The target is a bacterial WYL domain-containing protein.

Target sequence: MNQELLDAVKNRQVICFYYESLHREVEPHVYGVNAKGEEELWGYQTAGQSKSGRVPCWRLFEVSLVENLYLAGRTFPGPRPGFPGNRPPLDTILAEV

Starting nanobody, numbered sequentially along the chain: QVQLVESGGGLVQAGGSLRLSCAASGFTVSSIIMAWYRQAPGKEREWVAAINPGDGSTRYADSVKGRFTISRDNAKNTVYLQMNSLKPEDTAVYYCNVFLEVTRGEYDLYWGQGTQVTVSA

The predicted pose of the binder on its target:
């Protein structure tokens, strides 16, 4: 369990990290565990890059592959419009916004 | 190219039934979780139902349990939502969605355009 990520979700803090060597700026909405036991971050990527080129975009990230996570130094007001509110890919919720 | 196309919406009397379809292309519906959501006017989009890959086990929001059934037809690469005993409260635009892997452990969310369901009293 990643305590820094759990706190960022609870406190609505914008985070930055690298994933597949690409810089990501994300509003973390849900931190949970999928059916395979893998920890995942459900977030809205607001800036940075992605392999698909789609930014901004709702994304799931495997937490074990998140590198160099740090706080961006600002918060976000709450769930974005269009946030599904459920987590079909996630079986267990560790934190949610 | 990934595409989701919902259809089957319309106007129906309370107590009636409709079957929605979500035709998928660019991926196989049986290999990933597929879900239905809905958005009523002035409300947030809410989850309705999901069907798991493999065994096809299903889950439903409490508000629709016993009335709605999600299913899939793998040969047509299509997911369905059978809606029975419809109520005016079920009036919404209905969307299907999928999370598709774009690189190792990273999934992007895709939505269809939606199909309107209107239930008259």
């Amino acid at each position: 369990m990643n305590q820094e990520l759990l706190d960022a979700v609870k406190n609505r803090q914008v985070i930055c990290f690298y994933y597949e060597s690409l810089h990501r700026e994300v509003e973390p909405h849900v931190y949970g565990v999928n059916a395979k036991g893998e920890e995942e971050l459900w977030g809205y990527q607001t800036a940075g890059q992605s392999k698909s080129g789609r930014v901004p975009c709702w994304r799931l990230f495997e937490v074990s592959l998140v590198e160099n996570l740090y706080l961006a130094g600002r918060t976000f007001p709450g769930p974005r419009p269009g946030f599904p509110g459920n987590r079909p890919p996630l079986d267990t919720i560790l934190a949610e916004v | 190219q990934v595409q989701l196309v919902e259809s089957g919406g319309g106007l129906v009397q309370a107590g009636g039934s409709l079957r929605l379809s979500c035709a998928a292309s660019g991926f196989t519906v049986s290999s990933i979780i597929m879900a239905w959501y809905r958005q009523a006017p002035g409300k947030e989009r809410e989850w309705v139902a999901a069907i798991n890959p493999g065994d096809g086990s299903t889950r439903y929001a409490d508000s629709v349990k016993g009335r709605f059934t999600i299913s899939r037809d793998n040969a047509k690469n299509t997911v369905y939502l059978q809606m029975n005993s419809l109520k005016p409260e079920d009036t919404a635009v209905y969307y299907c969605n999928v999370f598709l892997e774009v690189t190792r452990g990273e999934y992007d969310l895709y939505w269809g355009q939606g199909t309107q369901v209107t239930v008259s009293a």

All structures and binding effects here are computed, not measured, so they may be mistaken.

## Design 1: position 108

Changing the binder's aspartate 108 to glycine, in CDR3, lowers predicted affinity. Asp108 hydrogen-bonds to the target's Ser52 and forms salt bridges with its Arg54 and Arg59. Glycine has no side chain to offer this basic patch and may loosen the loop; the model finds no reliable binding pose.

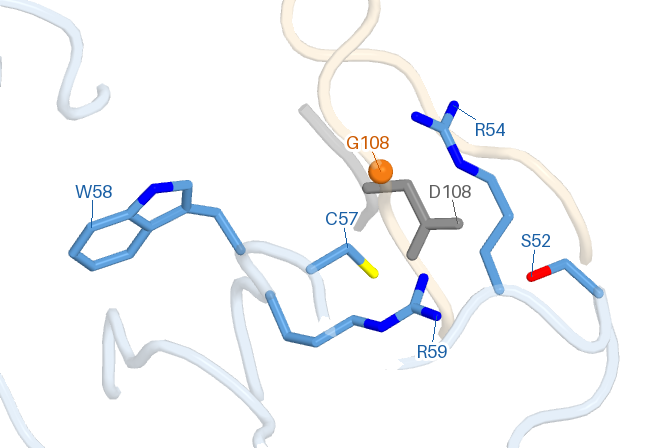
Aspartate 108 to glycine near target Ser52, Arg54 and Arg59, with the old side chain gray, the new one orange and target residues blue. Only one of the repeated predictions is pictured each time, with dashes for its possible hydrogen bonds; some don't hold up in repeat predictions, and the text doesn't count them.

## Design 2: positions 31, 108 and 109

Together, serine 31 to leucine, aspartate 108 to glutamate and leucine 109 to glutamine give a better predicted binder. Position 31, in CDR1, has no lasting target contact either way. Glu108 keeps aspartate's polar interactions and now lies against target Arg54. Gln109 retains backbone hydrogen bonds to target Arg54 and Trp58 but leaves Trp42. No substitution can be credited alone, and all three enter the parent sequence.

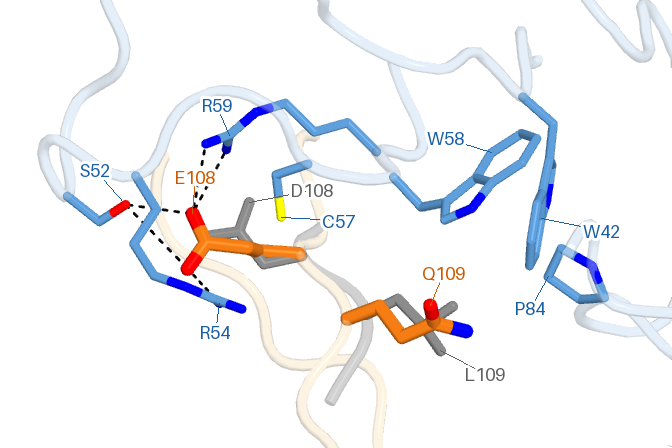
Aspartate 108 to glutamate and leucine 109 to glutamine, with target Trp42, Arg54, Trp58 and Arg59.

## Design 3: position 108

With glutamate 108 to threonine, the nanobody is predicted to bind more weakly. Threonine touches target Cys57 and hydrogen-bonds to target Arg59, but the salt bridges and the Ser52 bond disappear. The binder's Gln109 also loses its backbone pairing with target Trp58, so the branched side chain may be disturbing the local backbone.

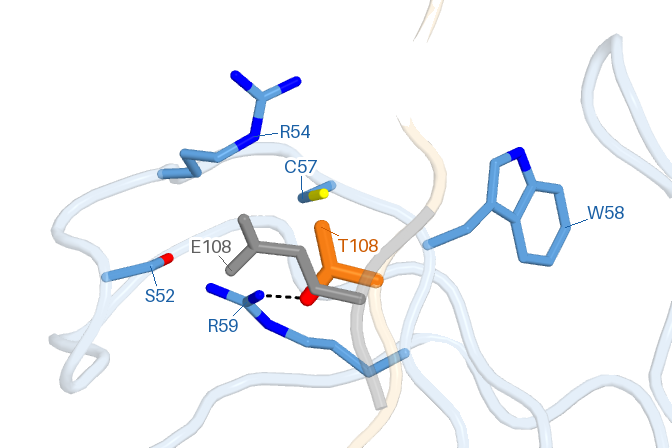
Glutamate 108 to threonine beside target Ser52, Arg54, Cys57 and Arg59.

## Design 4: position 104

Substituting arginine 104 to lysine in CDR3 leaves predicted affinity about the same. The backbone hydrogen bond to target Tyr19 survives, while the salt bridge to Glu20 and the contact with Leu65 go. Those side-chain interactions appear dispensable, and the parent sequence keeps arginine.

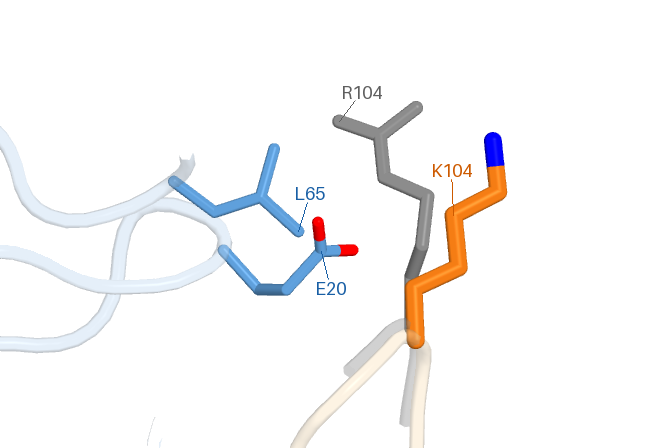
Arginine 104 to lysine near target Glu20 and Leu65.

## Design 5: position 104

The predicted effect of arginine 104 to glycine is negative. The residue loses all stable target contact and the pose shifts, with the binder's Gly105 trading its backbone partner from target Glu62 to Leu60. Two consecutive glycines may leave this stretch too flexible to stay in register.

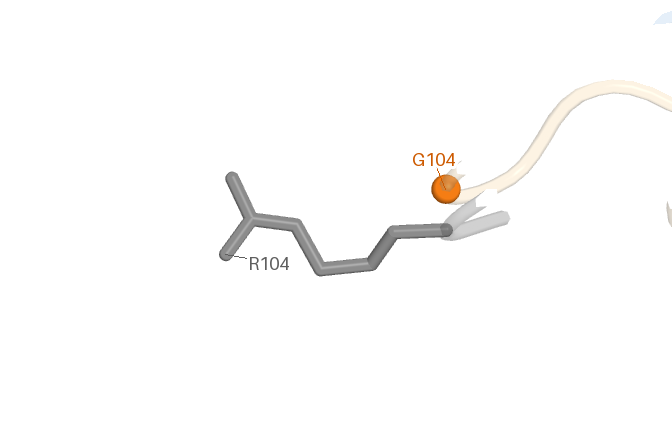
Arginine 104 to glycine, with the old binder overlaid on the new pose and no target residue near enough to draw.

## Design 6: position 110

Changing tyrosine 110 to glutamate, at the end of CDR3, raises predicted affinity. Tyrosine only grazes the target's Arg54, whereas glutamate forms a salt bridge with it. An acid suits that neighbor, though removing a poorly engaged aromatic ring could matter as much. The binder's Gln109 loses its backbone pairing with target Trp58, evidently a tolerable loss here. Glu110 joins the parent sequence.

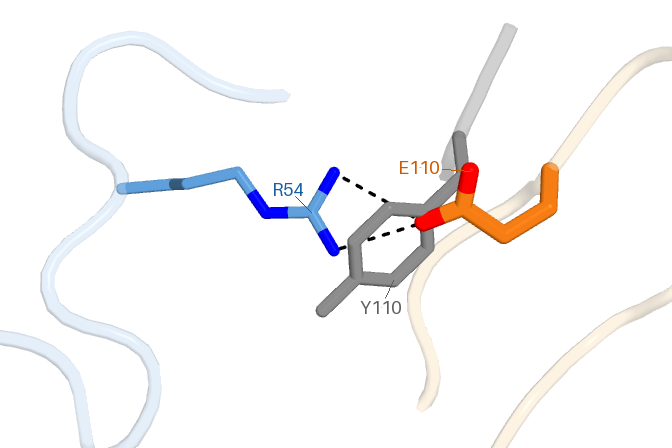
Tyrosine 110 to glutamate next to target Arg54.

## Design 7: positions 102, 105 and 108

Combining valine 102 to asparagine, glycine 105 to tyrosine and glutamate 108 to phenylalanine makes binding much less likely, by the model. No dependable pose emerges. In the parent sequence, Val102 only brushes the target, Gly105 hydrogen-bonds through its backbone to target Tyr19 and Glu62, and Glu108 engages the basic patch. Either new ring could crowd its site, but the causes cannot be separated.

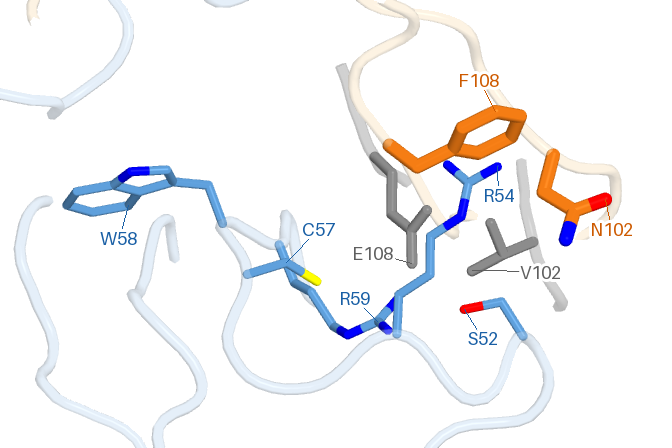
Glutamate 108 to phenylalanine and valine 102 to asparagine, with target Ser52, Arg54 and Arg59.

## Design 8: position 105

On its own, glycine 105 to glutamate gives a far poorer predicted binder. Backbone hydrogen bonds to target Tyr19 and Glu62 give way to one with Leu60, and the binder's Arg104 comes off target Leu65. Glycine may allow a backbone shape that glutamate disfavors, and the new charge may be repelled by Glu62.

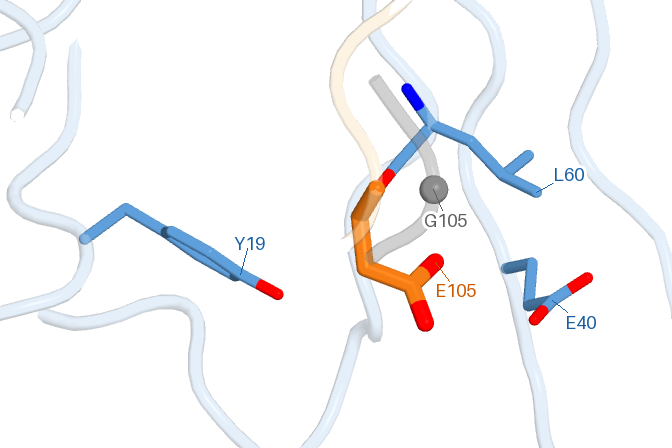
Glycine 105 to glutamate near target Tyr19, Glu40 and Leu60, with the old binder overlaid on the new pose.

## Design 9: position 104

In the current parent sequence, arginine 104 to glycine sharply lowers predicted affinity. The backbone hydrogen bond to target Tyr19 holds this time, and the contact with Leu65 is lost. Lysine loses that contact without penalty, so added flexibility is a likelier explanation.

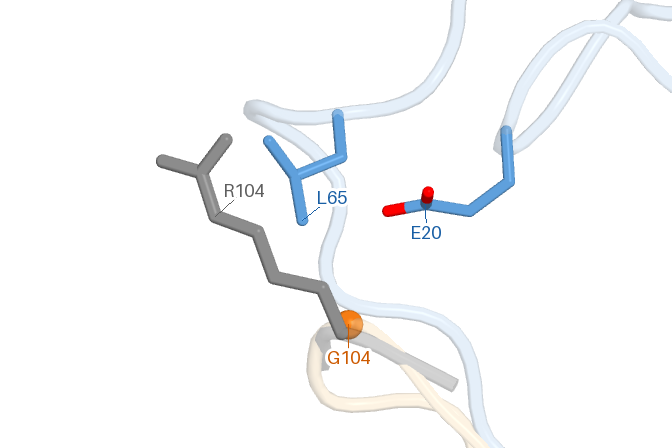
Arginine 104 to glycine near target Glu20 and Leu65.

## Design 10: positions 105, 108 and 109

The predicted effect of glycine 105 to arginine, glutamate 108 to alanine and glutamine 109 to proline is strongly negative. Arg105 keeps glycine's backbone bonds and adds a salt bridge to target Glu62. Ala108, however, merely rests against target Arg59, and Pro109 stays on target Trp42 but loses glutamine's hydrogen bond to the Asn86 backbone. Whichever substitution is responsible, the new salt bridge does not compensate.

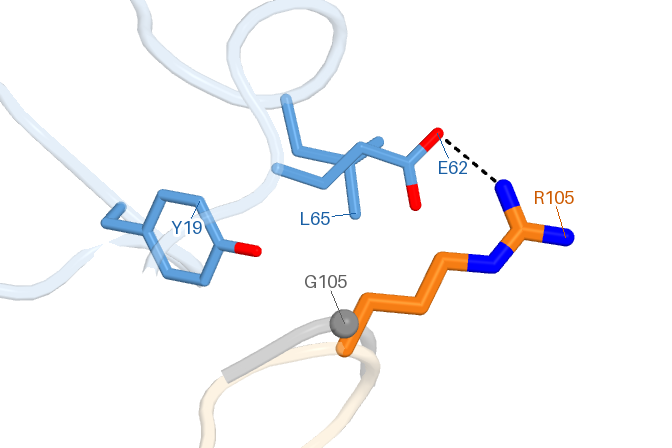
Glycine 105 to arginine with target Tyr19, Glu62 and Leu65.

## Design 11: positions 99, 105 and 107

With phenylalanine 99 to tyrosine, glycine 105 to arginine and tyrosine 107 to glutamate, the nanobody is predicted to bind far more weakly. The model cannot place it with confidence. In the parent sequence, Phe99 sits against target Trp42 and Pro88, while Tyr107 covers target Leu60 and pairs with its backbone. Polar groups may suit these nonpolar surfaces poorly, but the simultaneous change at 105 clouds that reading.

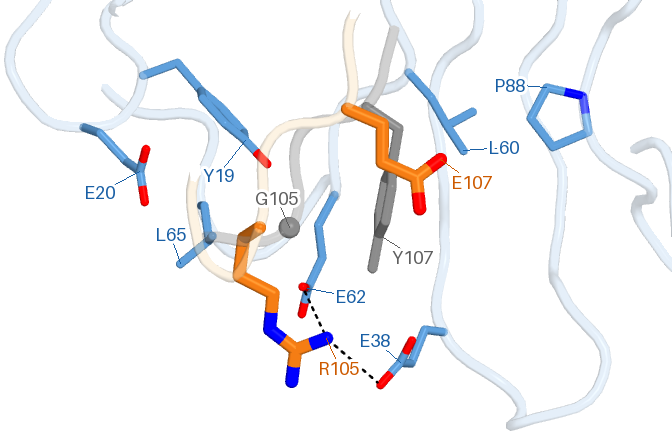
Glycine 105 to arginine and tyrosine 107 to glutamate, with target Tyr19, Leu60, Glu62 and Pro88.

## Design 12: position 32

After changing isoleucine 32 to asparagine in CDR1, the nanobody is predicted to bind more tightly. Neither residue makes a persistent contact with the target, so the contacts do not explain the gain. An indirect effect on loop shape is possible. Asn32 is carried into the parent sequence.

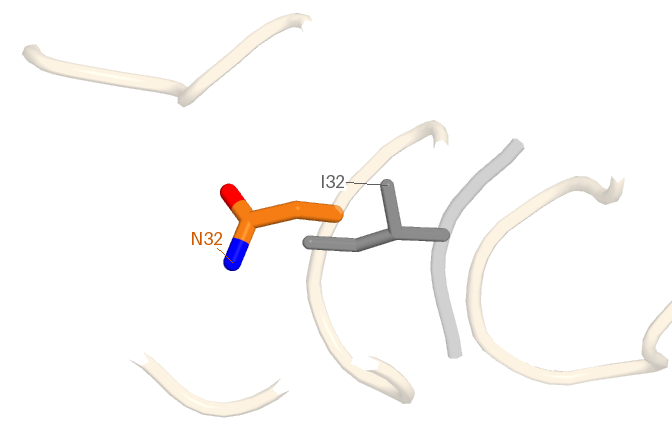
Isoleucine 32 to asparagine, with no target residue close enough to show.

## Design 13: position 108

Predicted affinity is much lower with glutamate 108 to proline. The binder adopts a different pose, in which proline touches target Arg54 and Cys57 without glutamate's hydrogen bond or salt bridges. Proline's ring restricts the backbone and probably distorts the stretch of CDR3 running along the target's strand.

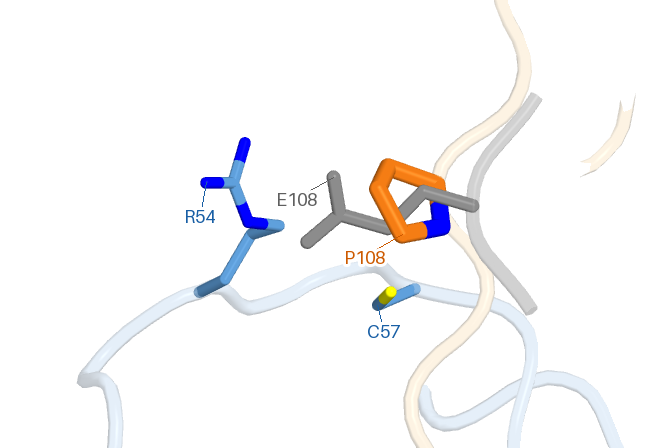
Glutamate 108 to proline near target Arg54 and Cys57, with the old binder overlaid on the new pose.

## Design 14: position 104

Swapping arginine 104 to tryptophan has an essentially neutral predicted effect. Tryptophan keeps the backbone bond to target Tyr19 and the Leu65 contact, and lies against Glu20 in place of the salt bridge. Positive charge therefore seems optional here. Arginine stays.

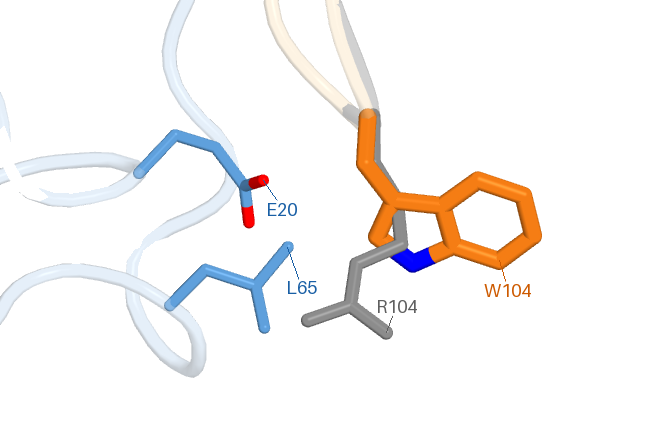
Arginine 104 to tryptophan beside target Glu20 and Leu65.

## Design 15: position 108

Reverting glutamate 108 to aspartate gives a comparable predicted binder, and glutamate is retained. The shorter acid still engages target Ser52 and Arg59, though it no longer reaches Arg54. In this background, at least, glutamate's extra length adds little.

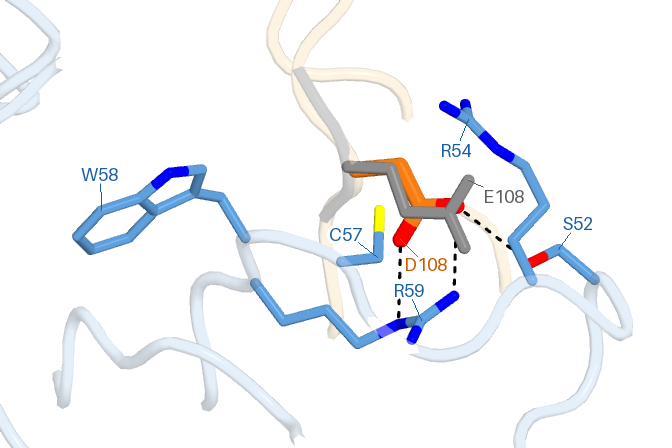
Glutamate 108 to aspartate with target Ser52, Arg54 and Arg59.

## Design 16: position 108

With glutamate 108 to serine, binding is about as likely as before, by the model. Serine only skims target Trp58 and Arg59, losing the salt bridges and the Ser52 bond. Elsewhere, the binder's own Arg59, in CDR2, gains contact with target Pro89, which may compensate. Since serine is tolerated while glycine, threonine and proline are not, backbone preference may matter more than charge. The parent sequence is unchanged.

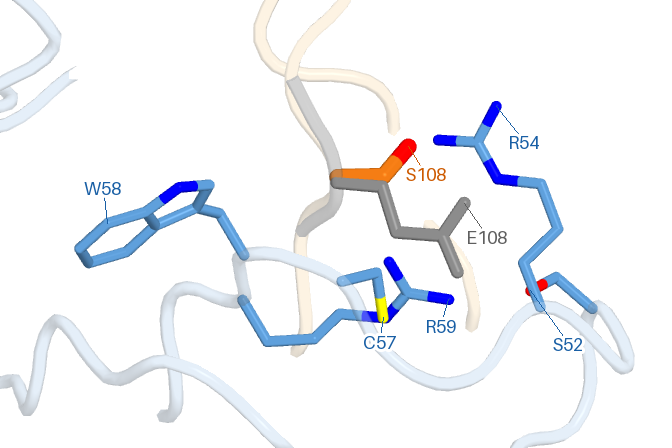
Glutamate 108 to serine near target Ser52, Arg54, Trp58 and Arg59.

## Design 17: position 103

Predicted affinity hardly moves with threonine 103 to glutamine in CDR3. Glutamine keeps the contacts with target Glu20 and Lys51 and drops the one with Tyr19. This polar spot seems to accept either length, and threonine remains.

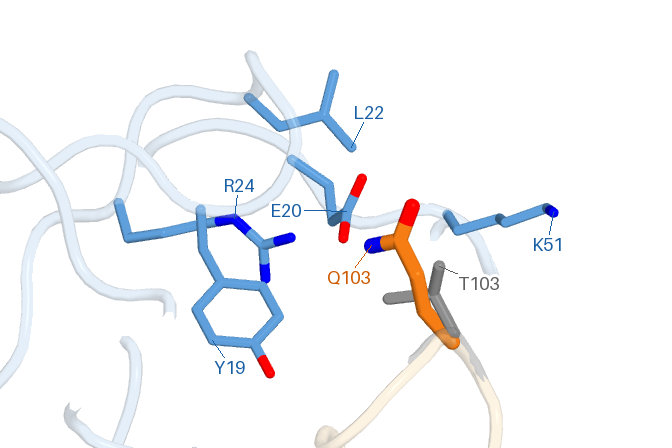
Threonine 103 to glutamine with target Tyr19, Glu20 and Lys51.

## Design 18: position 110

Changing glutamate 110 to glutamine makes no clear difference to predicted affinity, so glutamate stays. The salt bridge to target Arg54 fades to a glancing contact. This suggests that the earlier gain owes more to replacing tyrosine than to adding charge.

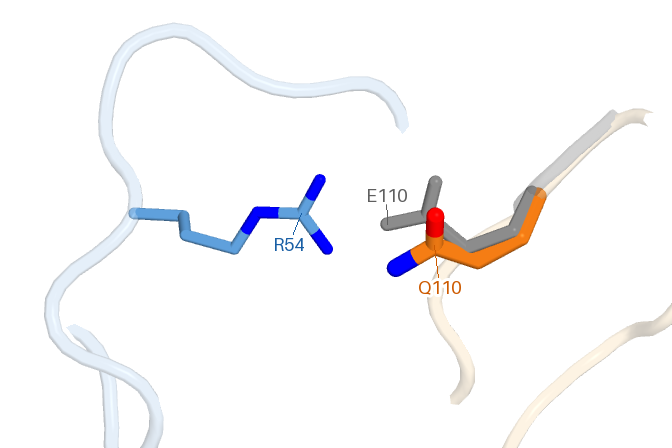
Glutamate 110 to glutamine next to target Arg54.

## What the predictions favor

The best overall is design 12, a far better predicted binder than the start, with a confidently modelled interface. It carries Leu31, Asn32, Glu108, Gln109 and Glu110.

Final sequence: QVQLVESGGGLVQAGGSLRLSCAASGFTVSLNIMAWYRQAPGKEREWVAAINPGDGSTRYADSVKGRFTISRDNAKNTVYLQMNSLKPEDTAVYYCNVFLEVTRGEYEQEWGQGTQVTVSA

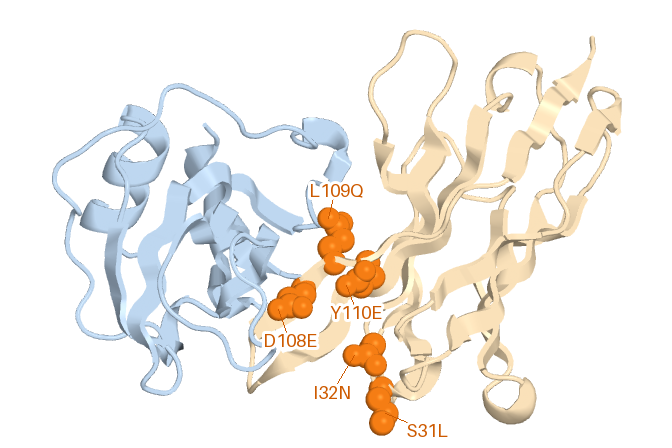
The final complex, with the target pale blue, the binder pale orange and side chains that differ from the start as orange spheres.

The predictions favor a CDR3 whose backbone at 104, 105 and 107 hydrogen-bonds to target Tyr19, Glu62 and Leu60. Binder position 104 accepts arginine, lysine or tryptophan, while 105 does best as glycine. Position 108, facing target Ser52, Arg54 and Arg59, takes either acid or serine. Position 110 prefers glutamate or glutamine to tyrosine, and asparagine is favored over isoleucine at 32 for reasons the contacts leave open.

Other modelled contacts are never tested in isolation. The binder's Glu106 pairs with target Arg24 and Arg59, Tyr107 covers target Leu60, and Phe99 and Gln109 meet target Trp42. The binder's Tyr37, Trp47 and Arg59 help hold the target's loop around Pro89.

The substitutions to avoid are glycine at 104, glutamate at 105, and glycine, threonine or proline at 108. Preserving the shape of CDR3 appears to count for more than any individual salt bridge tested.